# Editing an antibody Fv against a bacterial SnoaL-like domain-containing protein

The target was a bacterial SnoaL-like domain-containing protein: MKASVINQNSANETLIRELYRIAEEQDTQGFVDLFAEDGYFWDVSAGTKYYGQDIGKTVDVYATAFPDMHRELYDLYVLENENTVVVELSLNGTHKGPLELPSGTIPATNKTMQTPCCDVFKIENGKIKSFHCYTAATILLGQLGIF

The starting Fv, numbered sequentially along its heavy (H:) and light (L:) chains, was: VH: DVQLQESGPSLVKPSQTLSLTCSVTGDSVKRGKWSWIRKFPGNRLEYMGFVKYDGEIYYNPSLKSRISITRDTSKNQYYLDLNSVTTEDTATYYCANTGLRYWGQGTLVTVSA VL: DIVLTQSPATLSVTPGNSVSLSCRASQSIDLDLHWYQQKSHESPRLLIKYALLLASGIPSRFSGSGSGTDFTLSINSVETEDFGMYFCQQSDELPLTFGGGTKLEIK

Structure prediction before any mutation:
């Protein structure tokens, strides 16, 4: 579905599309720079929050594990009255490197992921204050053959 | 902090190959997209091309038969080769990272007999 | 190639006053327009990404607007450090192209 749900001239929509473009290019410092000074990335499935320069680990870990990582955005919703953007997407790639999670490292499996994800962003003063990443971890781990 | 620094000869003779190195610190050339841009006398900027983390390469069609962009991830460097230069290739050459957010200081290359 | 036409070529301003710089694209580029400042003997510095987004470390007196074919960079209350060249750049299609620049100088 390519029909826009939101105004493409919205600054909040523009910021979030830039974030995905930066992540697609594996531009770690560019990703960090989009966050407010006290902003954070919450990997909800892993239970870990990242602040400051540590936010860059969320790009680096997945770029190492899935060098061909591609994010396919299905829908993007802008809730202007709430300074909120919600994105439904899939995370896609081939598991060619170690996947370093807080719970342990998964060695390369050479299996393919196509994992649903829902991302929720709160924005303040043109910067990301919070990024809550709800990855369908059960699907991911199943696709990698962990269980 | 990402820093880029161009290096190479400041004078090249016509018909020779112009070769430049970009040294990167604070980020890795194995990720992202790494570009060359040049600025001619008179302030005209020209995008020359890139090498990308996955090995994808783009060259501006205006330079396609003469340009080569490569990288060495072990040295964290990437390179520009421009063959068969003429005086029209006299310019300040810049390297720049993904999205052209960080640029090197630039190096003036003069092509003269 | 997408041609970007910047106007005026030179803009003289007294510090403290506000200015607007124009960039016009030869075809619609949506929001894929970026602004750079380049001072004498320095490399370009990113000011605005995607027409609207202020880059990190750039003073809030800079702002961008527009979409499609017409874009504006605004500087509210110009400071002496703002004098120099300003370029727009599009990323809608390869090759990336730049405008011819606007020189901002002291009046």
């Amino acid at each position: 579905m390519k029909a826009s749900v939101i105004n493409q001239n919205s600054a909040n929509e523009t910021l979030i599309r830039e974030l995905y473009r930066i992540a697609e290019e594996q531009d770690t410092q560019g990703f960090v720079d989009l966050f407010a000074e006290d902003g954070y990335f919450w990997d909800v499935s892993a239970g870990t929050k990242y602040y400051g320069q540590d936010i860059g680990k969320t790009v680096d870990v997945y770029a190492t594990a899935f060098p061909d990582m591609h994010r396919e955005l299905y829908d993007l919703y802008v809730l202007e009255n709430e300074n909120t953007v919600v994105v439904e997407l899939s995370l896609n790639g081939t598991h060619k490197g170690p996947l370093e999670l807080p719970s342990g490292t998964i060695p390369a499996t050479n299996k393919t992921m196509q994992t649903p994800c829902c991302d929720v962003f709160k924005i303040e003063n043109g910067k990301i204050k919070s990024f809550h990443c709800y990855t369908a971890a059960t699907i991911l781990l199943g696709q990698l053959g962990i269980f | 902090d990402v820093q880029l620094q161009e290096s190479g000869p400041s004078l090249v003779k016509p018909s020779q190959t112009l070769s430049l190195t970009c040294s990167v610190t604070g980020d890795s050339v194995k990720r992202g997209k790494w570009s060359w841009i040049r600025k001619f006398p008179g302030n005209r900027l020209e995008y020359m091309g890139f090498v990308k983390y996955d090995g994808e390469i783009y060259y501006n069609p205006s330079l396609k038969s003469r340009i080569s962009i490569t990288r060495d991830t072990s040295k964290n460097q990437y390179y520009l080769d421009l063959n068969s230069v003429t005086t029209e290739d006299t310019a300040t050459y810049y390297c720049a990272n993904t999205g052209l957010r960080y640029w090197g200081q630039g190096t003036l290359v003069t092509v003269s007999a | 190639d997408i041609v970007l036409t910047q106007s005026p070529a030179t803009l003289s301003v007294t510090p403290g006053n506000s200015v607007s710089l124009s960039c016009r694209a030869s075809q619609s580029i949506d929001l894929d327009l970026h602004w750079y400042q380049q001072k004498s003997h320095e490399s370009p510095r990113l000011l605005i990404k995607y027409a609207l987004l202020l880059a990190s470390g750039i003073p809030s007196r800079f702002s961008g607007s527009g979409s499609g074919t017409d874009f504006t960079l605004s500087i509210n209350s110009v400071e002496t450090e703002d004098f120099g060249m300003y370029f727009c750049q599009q990323s809608d299609e390869l090759p990336l192209t730049f405008g011819g620049g606007t020189k901002l100088e002291i009046k």

Every structure and every effect on binding described here came from a computer prediction, and none was measured.

## 1. L:Lys49Asn

The framework edit L:Lys49Asn left predicted binding about the same. The lysine had only grazed target Glu18, whereas the shorter, neutral asparagine formed a hydrogen bond to it. That bond brought no clear advantage, so the starting design remained the baseline.

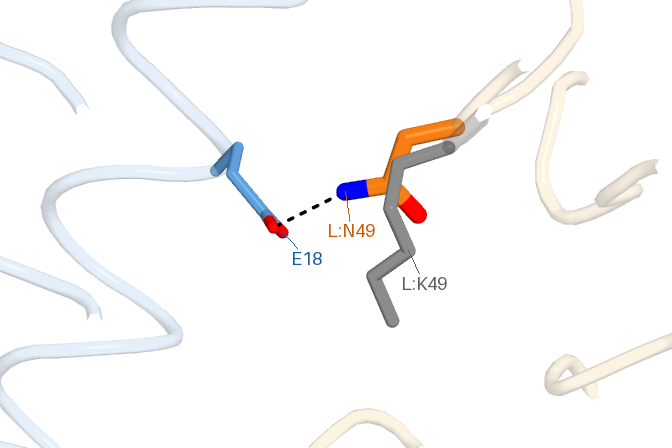
L:Lys49Asn beside target Glu18, with the old side chain in gray, the new one in orange and the target in blue. Only one of the repeated predictions is pictured each time, with dashes for its possible hydrogen bonds; the text goes by what most predictions agree on, which may be fewer bonds.

## 2. H:Arg31Tyr

With H:Arg31Tyr in CDR-H1, the mutant was predicted to bind far more weakly. The arginine had rested against target Gln26, formed a salt bridge with target Asp60 and hydrogen-bonded to target Thr64. The mutant could not be placed reliably on the target, perhaps because tyrosine lacks the positive charge that paired with the aspartate.

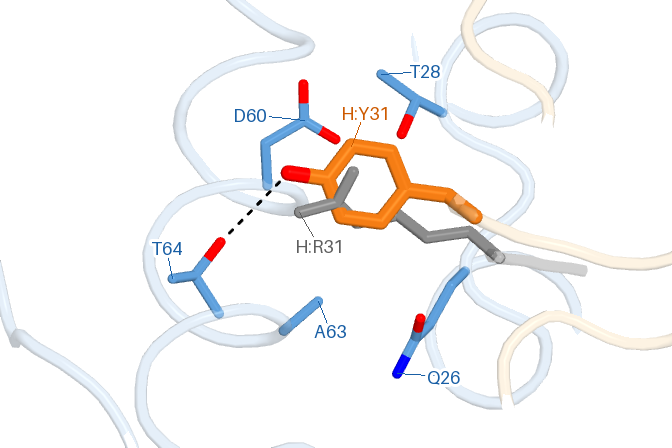
H:Arg31Tyr with target Gln26, Asp60 and Thr64.

## 3. H:Lys33Gln

H:Lys33Gln, also in CDR-H1, ranked far lower than the baseline. The lysine had formed a salt bridge with target Glu25, and the mutant had no dependable binding pose. Glutamine is polar but uncharged, which suggested that hydrogen-bonding ability alone could not replace the charge pair.

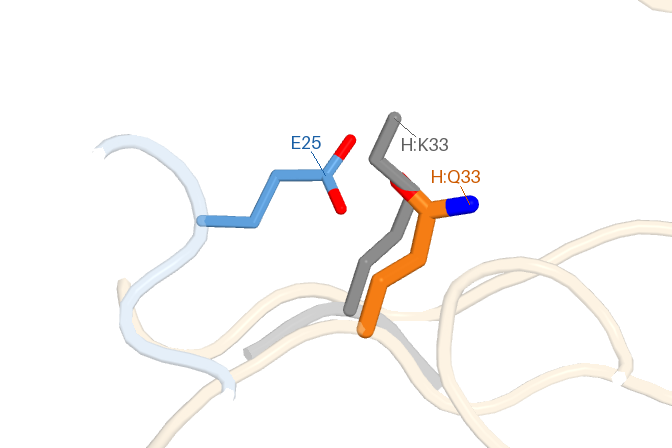
H:Lys33Gln beside target Glu25.

## 4. H:Arg31Leu

Predicted binding was far weaker after H:Arg31Leu. Leucine could in principle pack against target Gln26, but it has no polar group to offer target Asp60 or Thr64. This explanation remained an inference, since the mutant's position on the target was uncertain.

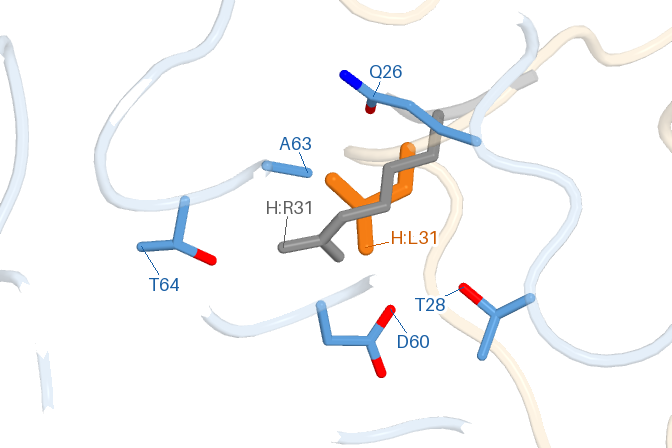
H:Arg31Leu near target Gln26, Asp60 and Thr64.

## 5. H:Arg31His

The H:Arg31His mutant was expected to be a much weaker binder, and no trustworthy complex emerged. Histidine can form hydrogen bonds, but it is shorter than arginine and mostly neutral at physiological pH. It probably supplied neither the reach nor the charge to engage target Asp60.

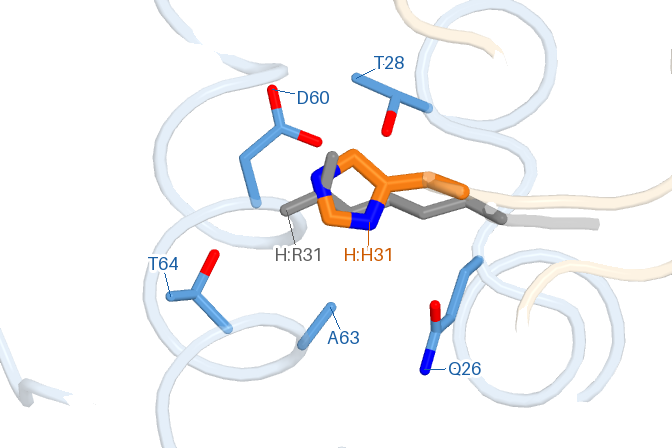
H:Arg31His with target Gln26, Asp60 and Thr64.

## 6. H:Arg31Ile and H:Thr98Ala

Together, H:Arg31Ile and H:Thr98Ala ranked far lower. Isoleucine removed the charge facing target Asp60, while alanine trimmed a CDR-H3 side chain that had lain against target Glu25 and Asp27. The binding mode became unclear. Losing the arginine may have been enough, given the earlier mutants, but the two effects could not be separated.

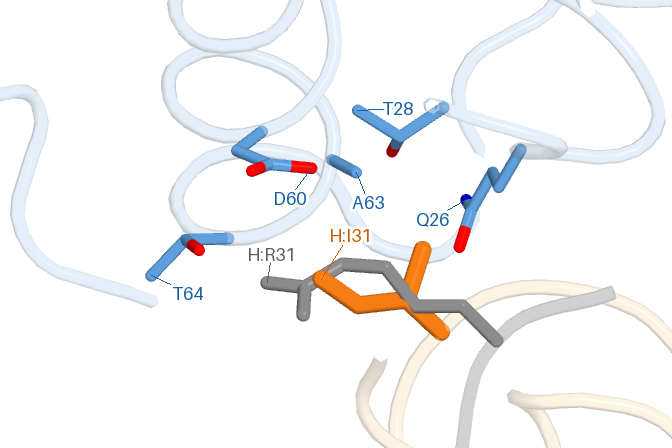
H:Arg31Ile near target Gln26, Asp60 and Thr64.

## 7. H:Tyr102Leu

The CDR-H3 edit H:Tyr102Leu gave a mutant predicted to bind more tightly. The tyrosine had hydrogen-bonded to target Asp33, whereas leucine made no lasting contact with the target. Elsewhere, L:Lys49 gained a salt bridge with target Glu18. Removing the bulky ring may have let the Fv settle a little differently, though the local contacts did not explain the gain. This mutant became the baseline.

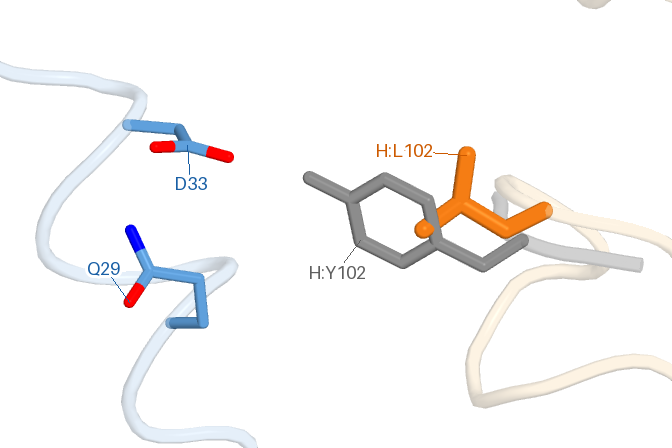
H:Tyr102Leu with target Gln29 and Asp33.

## 8. H:Tyr53Ser and H:Arg101Tyr

Combining H:Tyr53Ser with H:Arg101Tyr made predicted binding far weaker than that of the new baseline. In CDR-H2, H:Tyr53 had packed against target Glu25 and Gln26 and hydrogen-bonded to the backbone of target Glu24. In CDR-H3, H:Arg101 had formed a salt bridge with target Asp27. With that ring and that charge both gone, no convincing pose was found, and either loss could have been responsible.

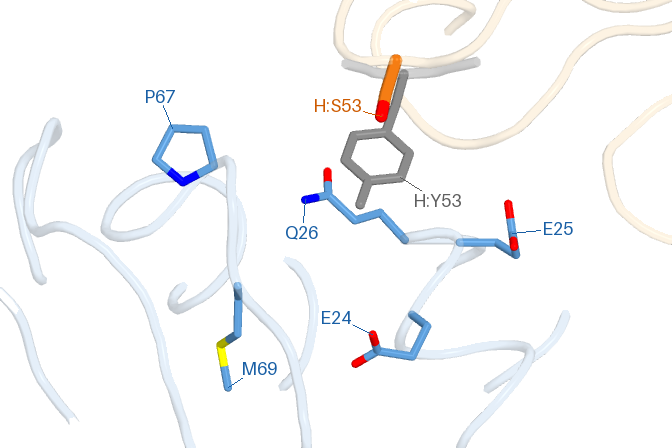
H:Tyr53Ser, with the mutant laid onto the earlier design's pose, near target Glu24, Glu25 and Gln26.

## 9. H:Tyr53Trp

H:Tyr53Trp ranked far lower than the baseline. Tryptophan still lay against target Glu25 and Gln26 and also reached target Pro67, but the hydrogen bond to the backbone of target Glu24 disappeared. The larger ring may have fitted this site poorly despite touching more of it.

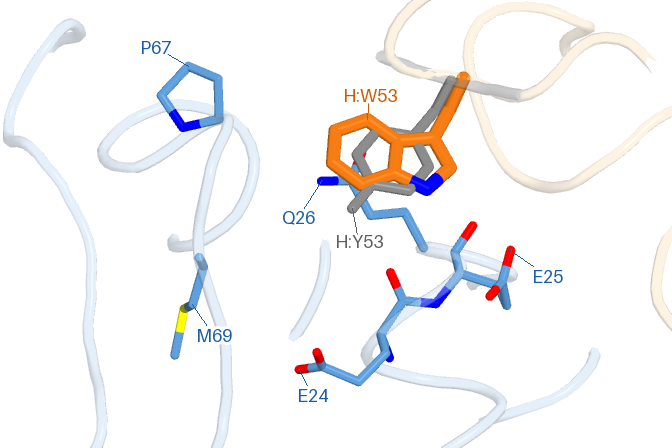
H:Tyr53Trp among target Glu24, Glu25, Gln26 and Pro67.

## 10. L:Tyr50Asp

After L:Tyr50Asp in CDR-L2, the Fv was expected to be a weaker binder. The tyrosine had covered Thr14, Glu18 and Arg21 on a target helix. Aspartate kept the contact with target Thr14 and gained a salt bridge with target Arg21, but it put a negative charge near target Glu18, which lost its salt bridge to L:Lys49. Repulsion and reduced packing probably outweighed the new pairing.

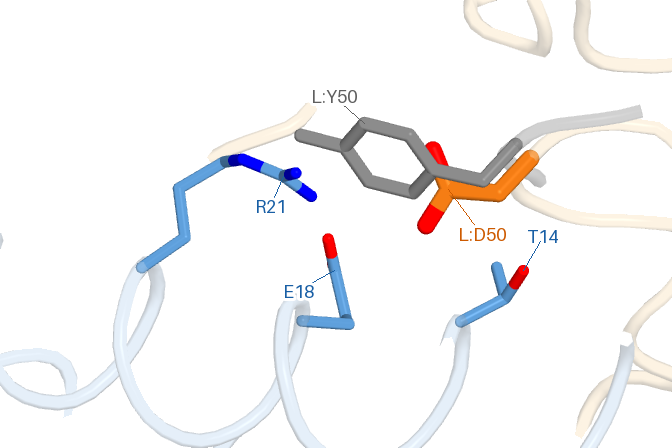
L:Tyr50Asp with target Thr14, Glu18 and Arg21.

## 11. H:Arg31Leu

Made again on the baseline carrying H:Leu102, H:Arg31Leu gave a mutant predicted to bind far more weakly. Here the arginine had packed against target Gln26 and Asp60 while keeping its salt bridge to the latter. Leucine once more left the pose unresolved, suggesting that the improved baseline still depended on this charge pair.

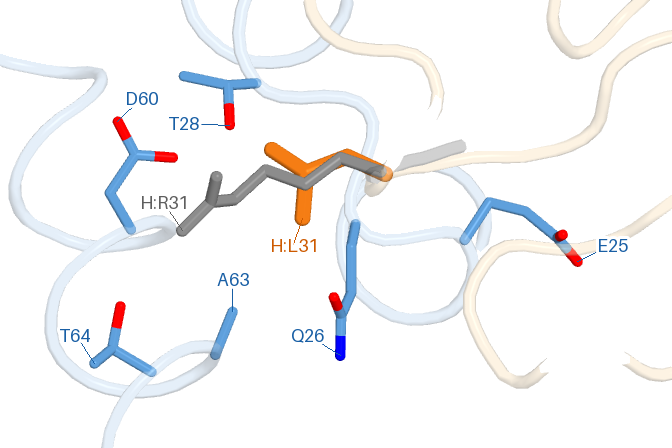
H:Arg31Leu, with the mutant laid onto the earlier design's pose, near target Gln26, Asp60 and Thr64.

## 12. H:Tyr53Phe

Predicted binding was stronger with H:Tyr53Phe. Phenylalanine preserved the packing against target Glu25 and Gln26 but, lacking a hydroxyl, gave up the hydrogen bond to the backbone of target Glu24. That bond therefore seemed dispensable, making bulk the likelier problem with tryptophan. A partly buried hydroxyl must shed water, and its hydrogen bond may not have repaid that cost. The edit joined the baseline.

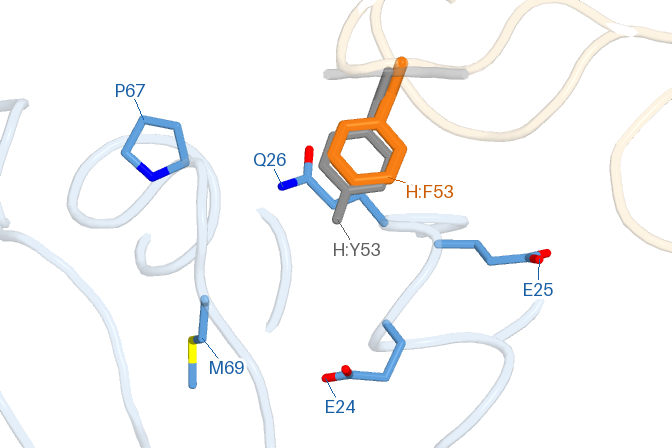
H:Tyr53Phe beside target Glu24, Glu25 and Gln26.

## 13. H:Thr98Val

The H:Thr98Val mutant ranked lower. Valine, which has a methyl group in place of threonine's hydroxyl, stayed against target Glu25 but no longer touched target Asp27.

Other contacts shifted too. H:Arg31 gained hydrogen bonds to target Thr28 and the backbone of target Gln26, H:Phe53 reached target Pro67, and H:Asp27 no longer sat near the like charge of target Asp27. However, target Glu25 lost both its backbone hydrogen bond with H:Gly32 and its salt bridge with H:Lys33. Those losses plausibly outweighed the gains, and the baseline kept threonine.

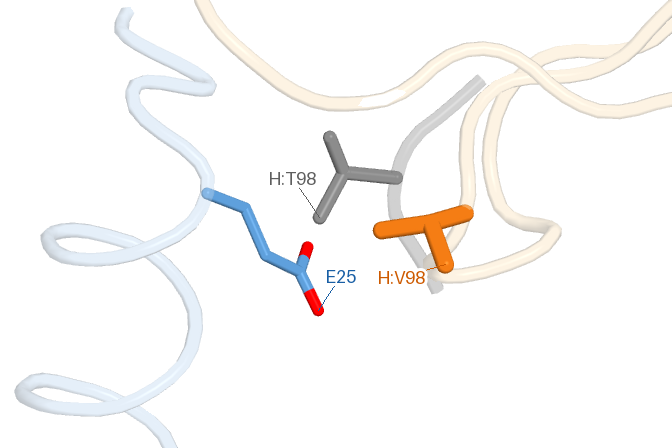
H:Thr98Val beside target Glu25, with the old binder laid onto the new pose.

## 14. L:Lys49Asn and L:Ala51Val

The mutant pairing L:Lys49Asn with L:Ala51Val was expected to be a stronger binder. Asparagine replaced the salt bridge to target Glu18 with a hydrogen bond, while neither alanine nor valine at L:51, in CDR-L2, touched the target consistently. H:Arg31 also stopped packing against target Gln26.

These contacts did not account for the gain. L:Lys49Asn alone had made little difference, but on an earlier baseline, so neither edit could be given the credit. Both were carried forward.

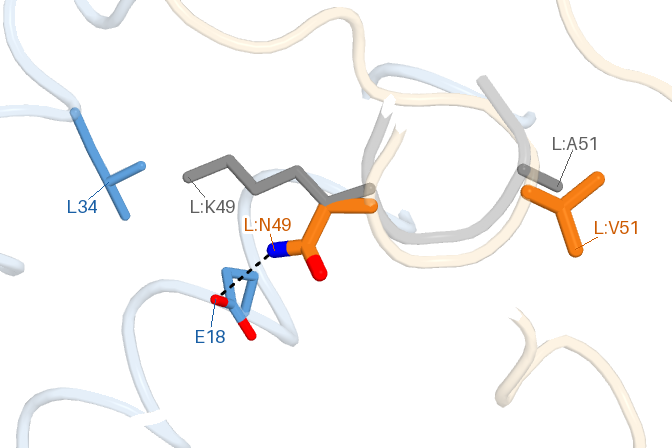
L:Lys49Asn and L:Ala51Val with target Glu18 and Leu34.

## The final design and what the target wants

Mutant 14 was the best overall and ranked far higher than the starting Fv, with a confidently predicted interface. It carried H:Tyr53Phe, H:Tyr102Leu, L:Lys49Asn and L:Ala51Val.

Its sequence was: VH: DVQLQESGPSLVKPSQTLSLTCSVTGDSVKRGKWSWIRKFPGNRLEYMGFVKFDGEIYYNPSLKSRISITRDTSKNQYYLDLNSVTTEDTATYYCANTGLRLWGQGTLVTVSA VL: DIVLTQSPATLSVTPGNSVSLSCRASQSIDLDLHWYQQKSHESPRLLINYVLLLASGIPSRFSGSGSGTDFTLSINSVETEDFGMYFCQQSDELPLTFGGGTKLEIK

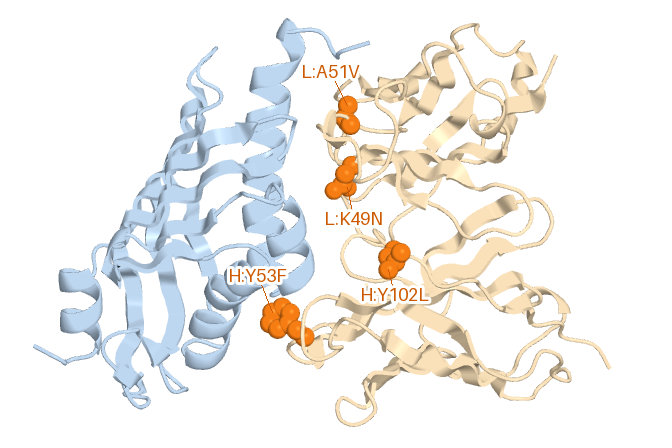
The whole final complex, with the target in pale blue, the binder in pale orange and side chains that differ from the start as orange spheres.

The predictions favored long, positively charged side chains facing the target's acidic residues: H:Arg31 for target Asp60 and H:Lys33 for target Glu25. H:Arg101 paired likewise with target Asp27, although it was never edited alone. Around target Glu25 and Gln26, they favored a plain phenyl ring at H:53 and a small, polar threonine at H:98, with H:Gly32 close enough for backbone hydrogen bonding.

On the light chain, the favored design laid the ring of L:Tyr50 against target Glu18 and Arg21, with a polar partner for that glutamate at L:49. The unedited L:Leu52 and L:Leu53 packed along the same helix. At H:102, leucine was preferred to tyrosine despite making no lasting contact.

The predictions argued against removing the CDR-H1 positive charges, enlarging the ring at H:53, putting valine at H:98 or placing an acid beside target Glu18. Extra contacts alone did not ensure stronger predicted binding.